Editing a minibinder against a HEPN domain-containing protein

The target was a HEPN domain-containing protein from Pseudomonadota.

Target sequence: MTPLRHELMLQEADTRLQAADKLRQAGDESDSAYLLRLLAFELLLKAALEKATGKSGTHHRYHDLFAQLPSTVQERLLSVASERIGPSALTSDPSGVLKDLGSNFIALRYPYEKYGHMTRSEYEQAGAAWVESGAEVASADYRYHPEELFGLTFALQQHLDAAHAPLGR

Starting binder sequence: MKFNLTPKEAAALVEAMSSYEETEETKKAKKLLKKLSKAEVEDAEDYAYLIVKLLKQVSPLKAENFQQSFERIYARR

The two are predicted to dock like this:
Amino acid sequence: MTPLRHELMLQEADTRLQAADKLRQAGDESDSAYLLRLLAFELLLKAALEKATGKSGTHHRYHDLFAQLPSTVQERLLSVASERIGPSALTSDPSGVLKDLGSNFIALRYPYEKYGHMTRSEYEQAGAAWVESGAEVASADYRYHPEELFGLTFALQQHLDAAHAPLGR
Amino acid sequence: MKFNLTPKEAAALVEAMSSYEETEETKKAKKLLKKLSKAEVEDAEDYAYLIVKLLKQVSPLKAENFQQSFERIYARR
């Protein structure tokens, strides 16, 4: 990996994170900011993989990409992420978190496929119905993992020598 | 007027308060979320405040994420 290629990958990830922050500051209620954060995470994961192996993947199966990192790098990333965010699903099931993040890229783009047959009232109450039934994770329509995504992104930024850039993304 | 929750809104709030293991604080927060989901818009803030207070005992990050998600959802009402 050339120094310029590495710099451009990090710059592109940072651009996505800044755009996500601007959308949230503007009060955007859609999944757009989250999807930008997923893309930034993907770019950083691929940059870490290129740094470690000389090649990066071209797909969104984040579990598979992460598993190609050296085991010491995997352990450091998980340790740094967990220290930053506290107890989370990264402690008990990091593989499941990574699989969910990889699948969210598609699942969040087409909500109308799942809900388009409902009345507005049914749609607006469907979340409340799930909460009333016990809000079991296995039956959730969406598993965002917002803390885990933040923690992993923070750990990747630190690993890629982004320590010279502002922290707290 | 009822506060209600879409599937994505519910997922965002539940995710913000979930942990890899249940605690007494998260059990109480889930009960309050049930009450919030059935509440009038005027009362929803009171339930959200109590949830944030409980989550601060578990994780300041969880509390902040829940508060931000609730504020975005509430503003649309």

All structures and binding outcomes here were computed, and none was measured.

The first mutant carried P7Q, in the binder's first helix, and its predicted binding was on par with that of the starting design. Proline had rested against Y115, Y123 and A126 of the target, whereas glutamine touched target D141 instead. The new contact may have made up for leaving that largely nonpolar patch. The starting design remained the incumbent, the best design so far and the base for the next edit.

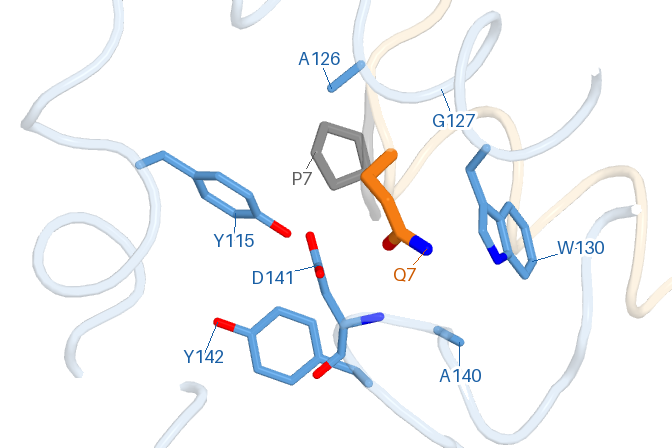
P7Q near target Y115, A126 and D141, with the old side chain gray, the new one orange and target residues blue. These views use one predicted model apiece and draw its polar contacts as dashes; only those that persist from model to model count as bonds in the text.

The S37K edit, in the second helix, seemed to hurt predicted binding badly. The small serine had sat against target A128, and with lysine the binder could not be placed reliably on the target. A long, charged side chain probably had no room where these helices met.

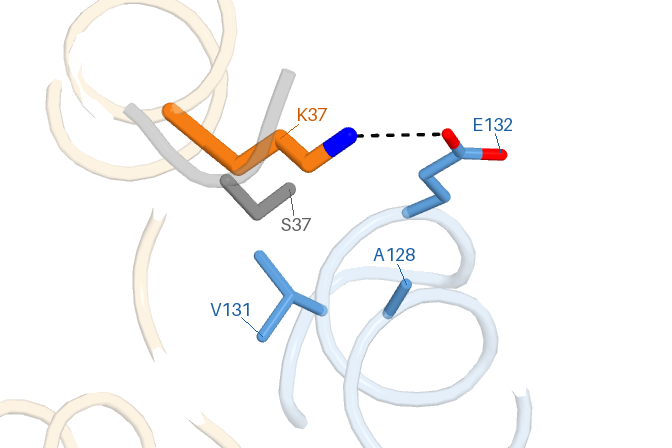
S37K with target A128, V131 and E132.

With A10F in the first helix, the binder was expected to fall far short of the incumbent. Alanine had nestled against target G127 and W130, while the phenylalanine mutant yielded no trustworthy complex. Glycine has no side chain and lets a neighboring helix come very close, so a space that suited a methyl group likely could not take an aromatic ring.

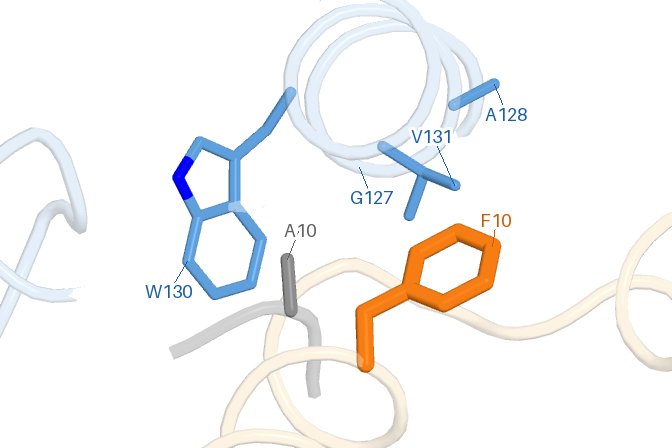
A10F with target G127, A128, W130 and V131.

With N4L, in the loop before the first helix, the modelled association seemed to hold. Leucine lay against target E124 just as asparagine had. Elsewhere, binder E15 lost its hydrogen bond to the backbone of target H145, and binder R76 its salt bridge to target E29. A more hydrophobic side chain offered no evident advantage here, and N4 stayed.

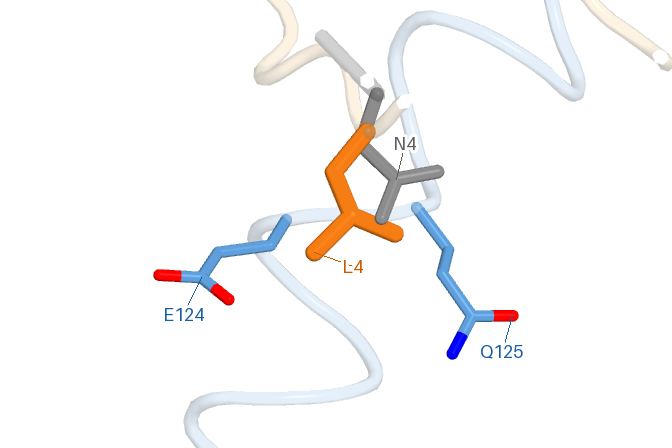
N4L beside target E124 and Q125.

Predicted binding after Y20N, in the loop following the first helix, was about level with the incumbent's. Tyrosine had covered P87 and S88 in a target loop, while the shorter asparagine reached only S88. The ring's contact with proline thus appeared dispensable in this design, but the edit brought no gain and was not kept.

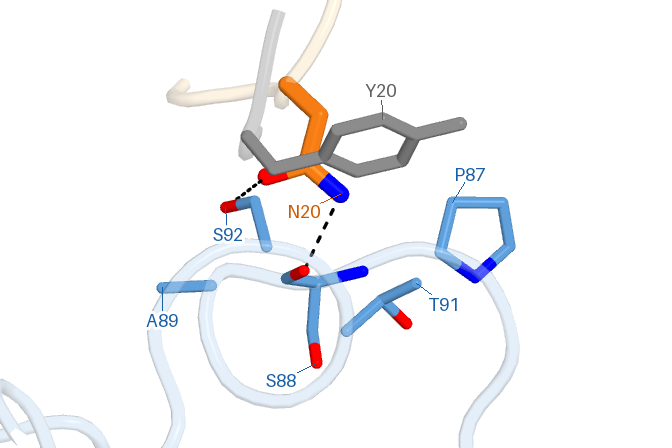
Y20N with target P87, S88, A89 and S92.

The A10E edit appeared to do severe harm to computed binding. In place of alanine's fit against target G127 and W130, there was no dependable bound arrangement. Burying a carboxylate is costly, but since uncharged phenylalanine had also failed, the simplest inference was that this position lacked room.

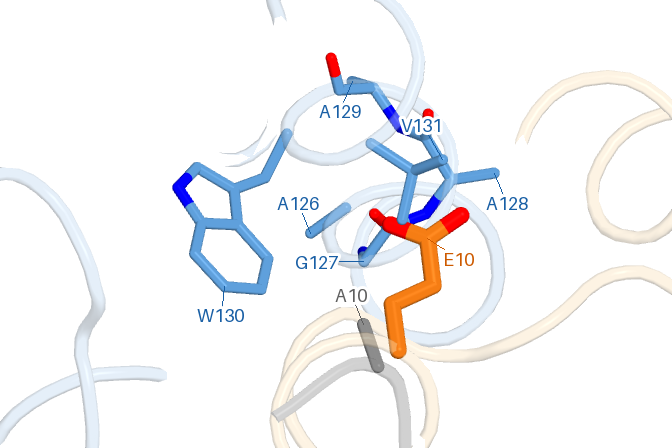
A10E laid onto the earlier design's pose, with target G127, W130 and V131.

With A12V included in the first helix, the binder was predicted to outbind the incumbent. Alanine had made no consistent contact with the target, whereas valine reached target Y144. Its extra methyl groups plausibly bridged a gap and gave the aromatic ring a nonpolar partner. This mutant became the incumbent, and A12V was carried forward.

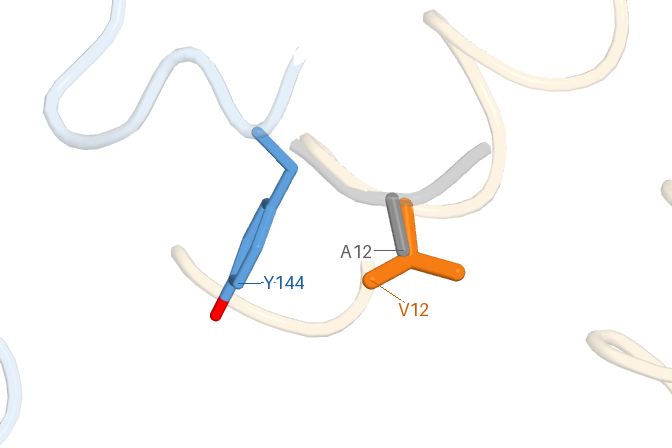
A12V beside target Y144.

With P7V, the modelled association deteriorated sharply. In the incumbent, proline touched target Y115, Y123, A126 and D141. Valine exchanged Y123 for target Y142, and binder N4 parted from target Q125. Glutamine had also left Y123 without penalty, so that loss alone was a poor explanation. Valine branches close to the backbone and may have fitted awkwardly at the start of the helix.

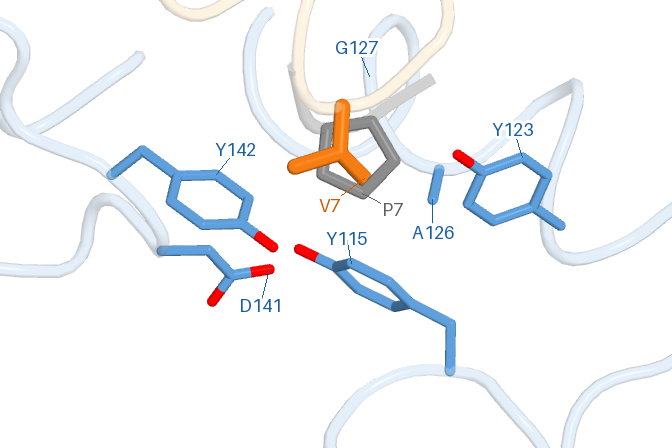
P7V with target Y115, Y123, A126, D141 and Y142.

Predicted binding after E15Q, in the first helix, was better than the incumbent's. Glutamate had lain along target R143, Y144 and P146 and hydrogen bonded to the backbone of Y144 and H145. Glutamine kept only the packing against Y144 and P146. Binder E21 and R72 gained contacts with target P87 and G27, respectively, while binder P7, K8 and A11 lost theirs with target D141, Y142 and Y144. The contacts did not clearly explain the gain, though a neutral amide may have cost less than a carboxylate to withdraw from water. E15Q joined A12V in the incumbent.

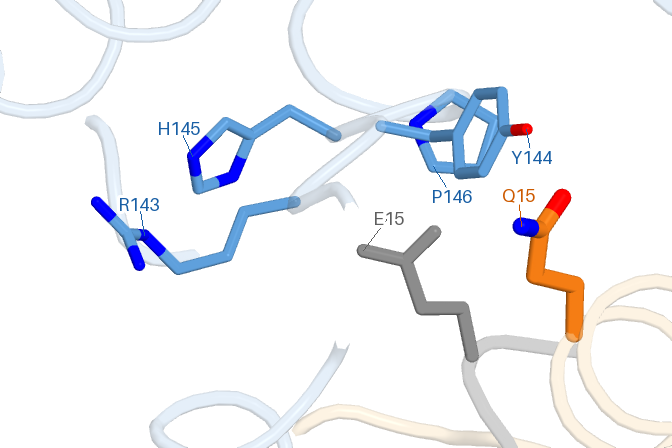
E15Q with target R143, Y144, H145 and P146.

The S37W edit seemed to damage predicted binding greatly. Serine had been tucked against target A128 and V131, and tryptophan left the binder without a credible placement. A flexible cation and a bulky aromatic had now both failed here, which pointed to size as the shared problem.

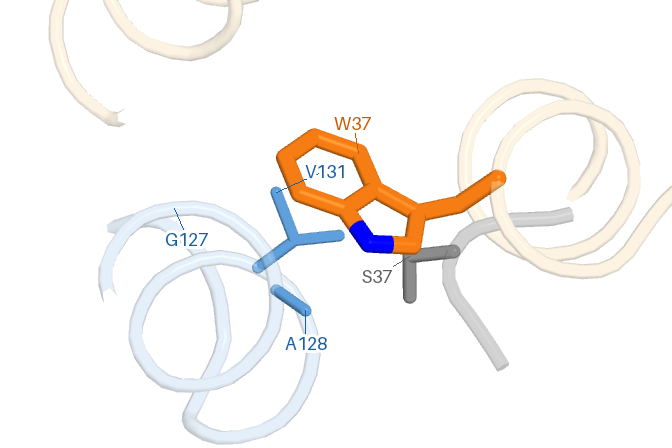
S37W with target G127, A128 and V131.

Carrying Y20E, the binder was expected to underperform the incumbent by a wide margin. Tyrosine had touched target P87, S88 and A89, while glutamate gave up A89 and hydrogen bonded to target S92. The binder's first helix picked up contacts with target Y142 and Y144, but binder T6, E21 and K34 came away from target E124, P87 and E132. Because neutral asparagine had been tolerated earlier, a new negative charge next to binder E21 was a likelier cause than removal of the ring.

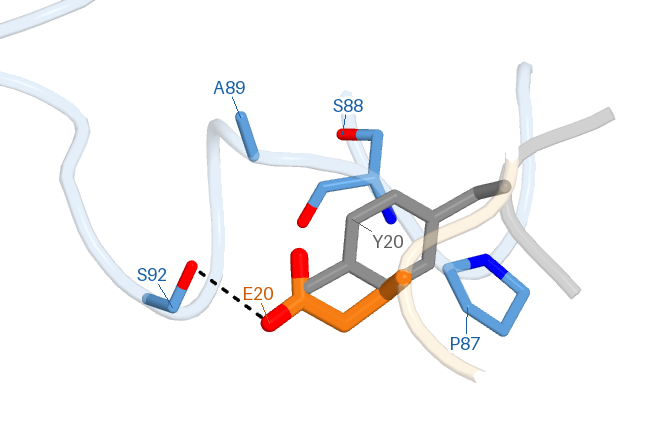
Y20E with target P87, S88, A89 and S92.

With R72Y, in the fourth helix, the computed association seemed to stay steady. Arginine had touched target G27 and formed a salt bridge with target E29, while tyrosine lay along target D28, E29 and S30. The first helix again gained contacts with target Y142 and Y144, and binder T6 and E21 lost theirs with E124 and P87. Added packing may have offset the missing charge pair. The incumbent kept R72.

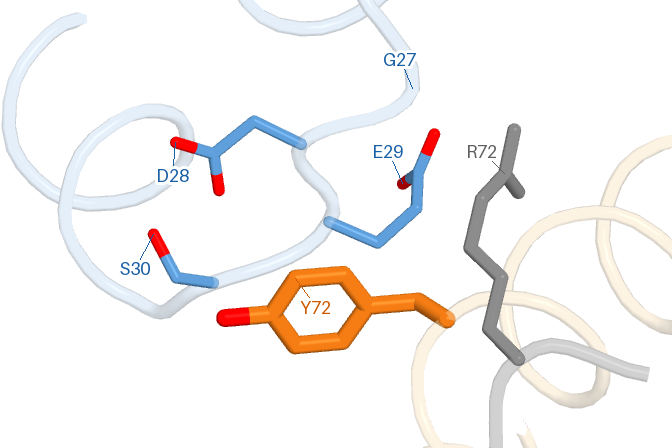
R72Y with target G27, D28, E29 and S30.

Binding after K34L, in the second helix, was predicted to be worse than the incumbent's. Both side chains leaned on target V131 and E132, although the mutant lost the contacts of binder T6 with target E124 and binder E21 with target P87. Those same losses had been tolerated with R72Y. Lysine may have suited this spot because it offered a hydrocarbon stem to the valine and a positive charge near the glutamate, even without a salt bridge.

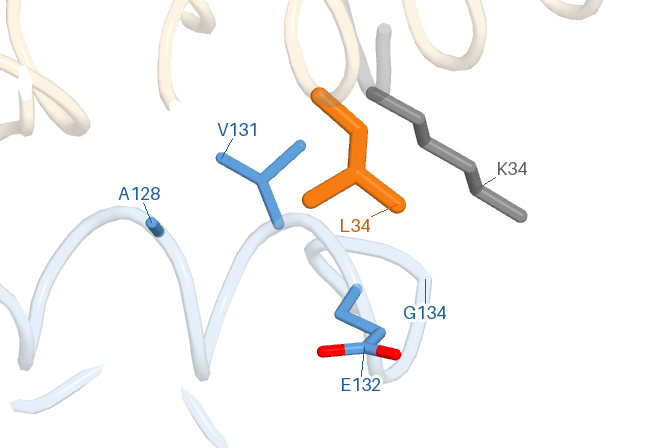
K34L with target A128, V131, E132 and G134.

The V14K edit, in the first helix, seemed to set predicted binding far back. Lysine retained valine's contacts with target W130 and A135 and added a hydrogen bond to the A135 backbone, while binder K34 lost touch with target V131. The new bond probably could not repay the cost of holding a charge against a nonpolar patch.

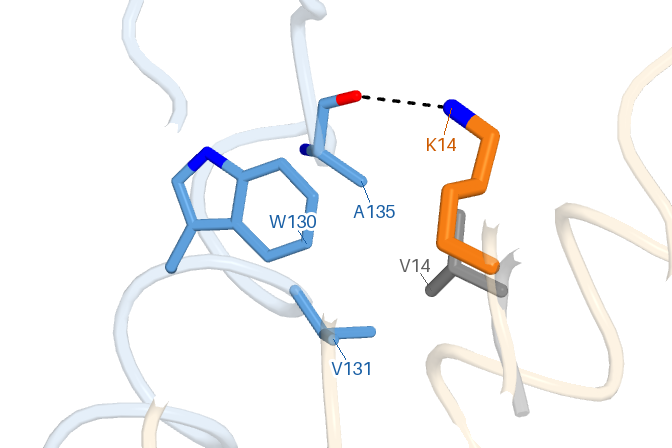
V14K with target W130, V131 and A135.

With P7E in place, the binder was predicted to trail far behind the incumbent. Glutamate kept proline's contacts with target Y115 and A126, lost Y123 and brought its negative charge close to target D141. Binder K8 and Q15 gained contacts around target Y142 and R143, but binder T6 and E21 lost contacts and binder R72 lost its salt bridge to target E29. Repulsion from D141 was a reasonable inference, since the similarly shaped but neutral glutamine had been tolerated in the starting design.

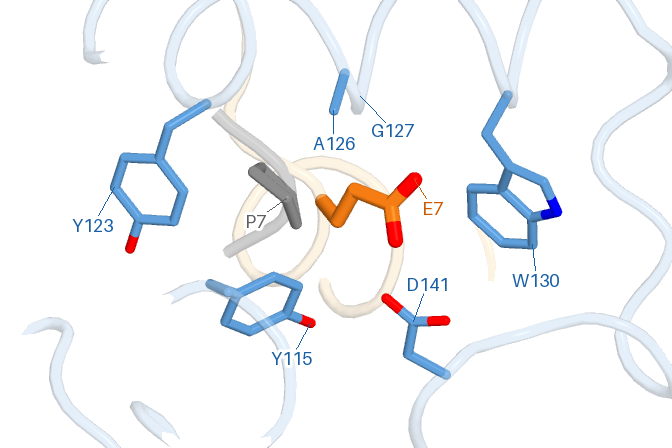
P7E with target Y115, Y123, A126 and D141.

With E21D, in the loop after the first helix, the modelled association seemed to improve. Glutamate and aspartate both rested against target P87, so the contacts did not reveal why. The shorter side chain kept the charge and may have lost less freedom on binding, or better suited the loop's shape. The incumbent now carried E21D along with A12V and E15Q.

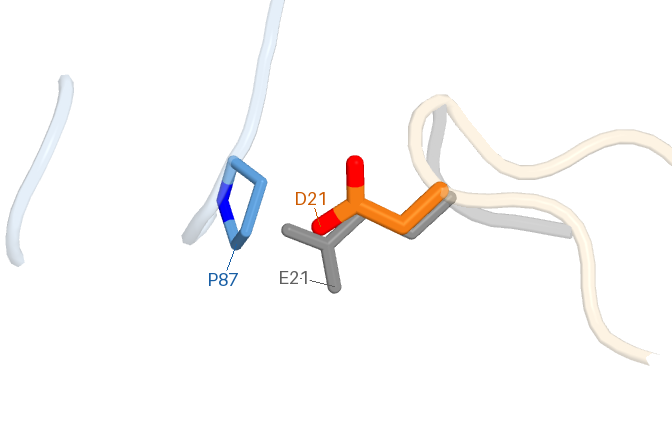
E21D beside target P87.

Predicted binding after S69Q, in the fourth helix, was far worse than the incumbent's. Serine and glutamine each only grazed target E29, leaving the large drop unexplained by the contacts. S69 was retained.

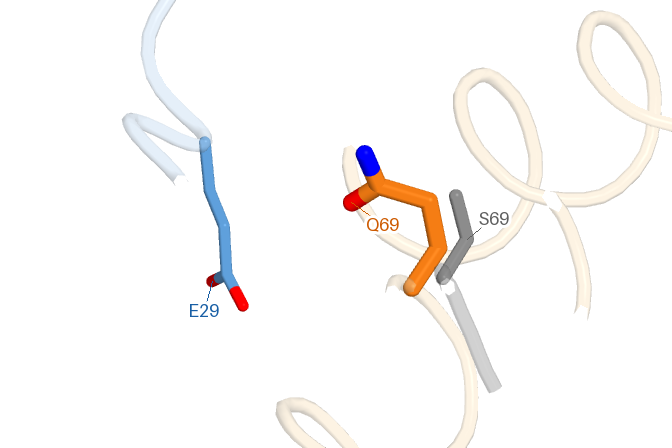
S69Q beside target E29.

The best design overall combined A12V, E15Q and E21D. Its predicted binding was far better than that of the starting design, and its interface was modelled with confidence.

Final binder sequence: MKFNLTPKEAAVLVQAMSSYDETEETKKAKKLLKKLSKAEVEDAEDYAYLIVKLLKQVSPLKAENFQQSFERIYARR

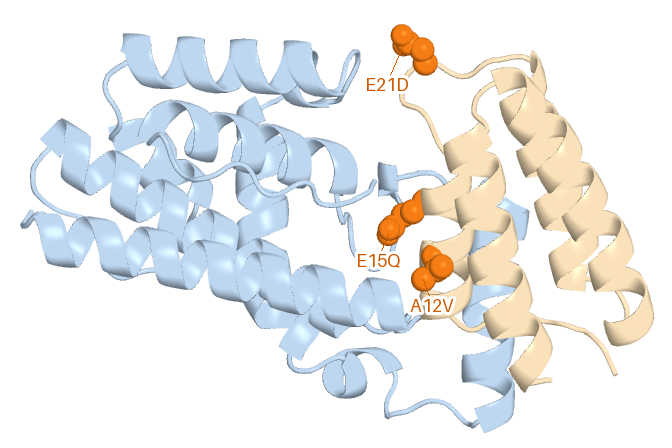
The whole final complex, with the target pale blue, the binder pale orange and the side chains changed by A12V, E15Q and E21D as orange spheres.

The predictions favored a binder that fitted closely along the target helix from Y123 to E132. In the final model, the backbone of binder L5 hydrogen bonded to that of target E124, G127 and A128. Small side chains suited binder position 10, against target G127 and W130, and position 37, against target A128 and V131. Around them, the preferred binder residues were proline at 7, against target Y115, Y123 and A126, a nonpolar valine at 14, against target W130 and A135, and lysine at 34, beside target V131 and E132.

The predicted gains came from modest edits away from that helix: valine at binder position 12, a neutral glutamine at 15, against target Y144 and P146, and a short aspartate at 21, against target P87. Binder V12 touched target Y144 when introduced but target E29 in the final model, so its benefit could not be tied to a single partner. Binder K8, K62 and R72 formed salt bridges with target D31, E147 and E29, respectively, though K8 and K62 were never edited and tyrosine served about as well at 72.

The predictions argued against large side chains at binder positions 10 and 37, glutamate at 7 or 20, valine at 7, lysine at 14, leucine at 34 and glutamine at 69. On the whole, they appeared to favor a close fit and well-placed charge over extra hydrogen bonds.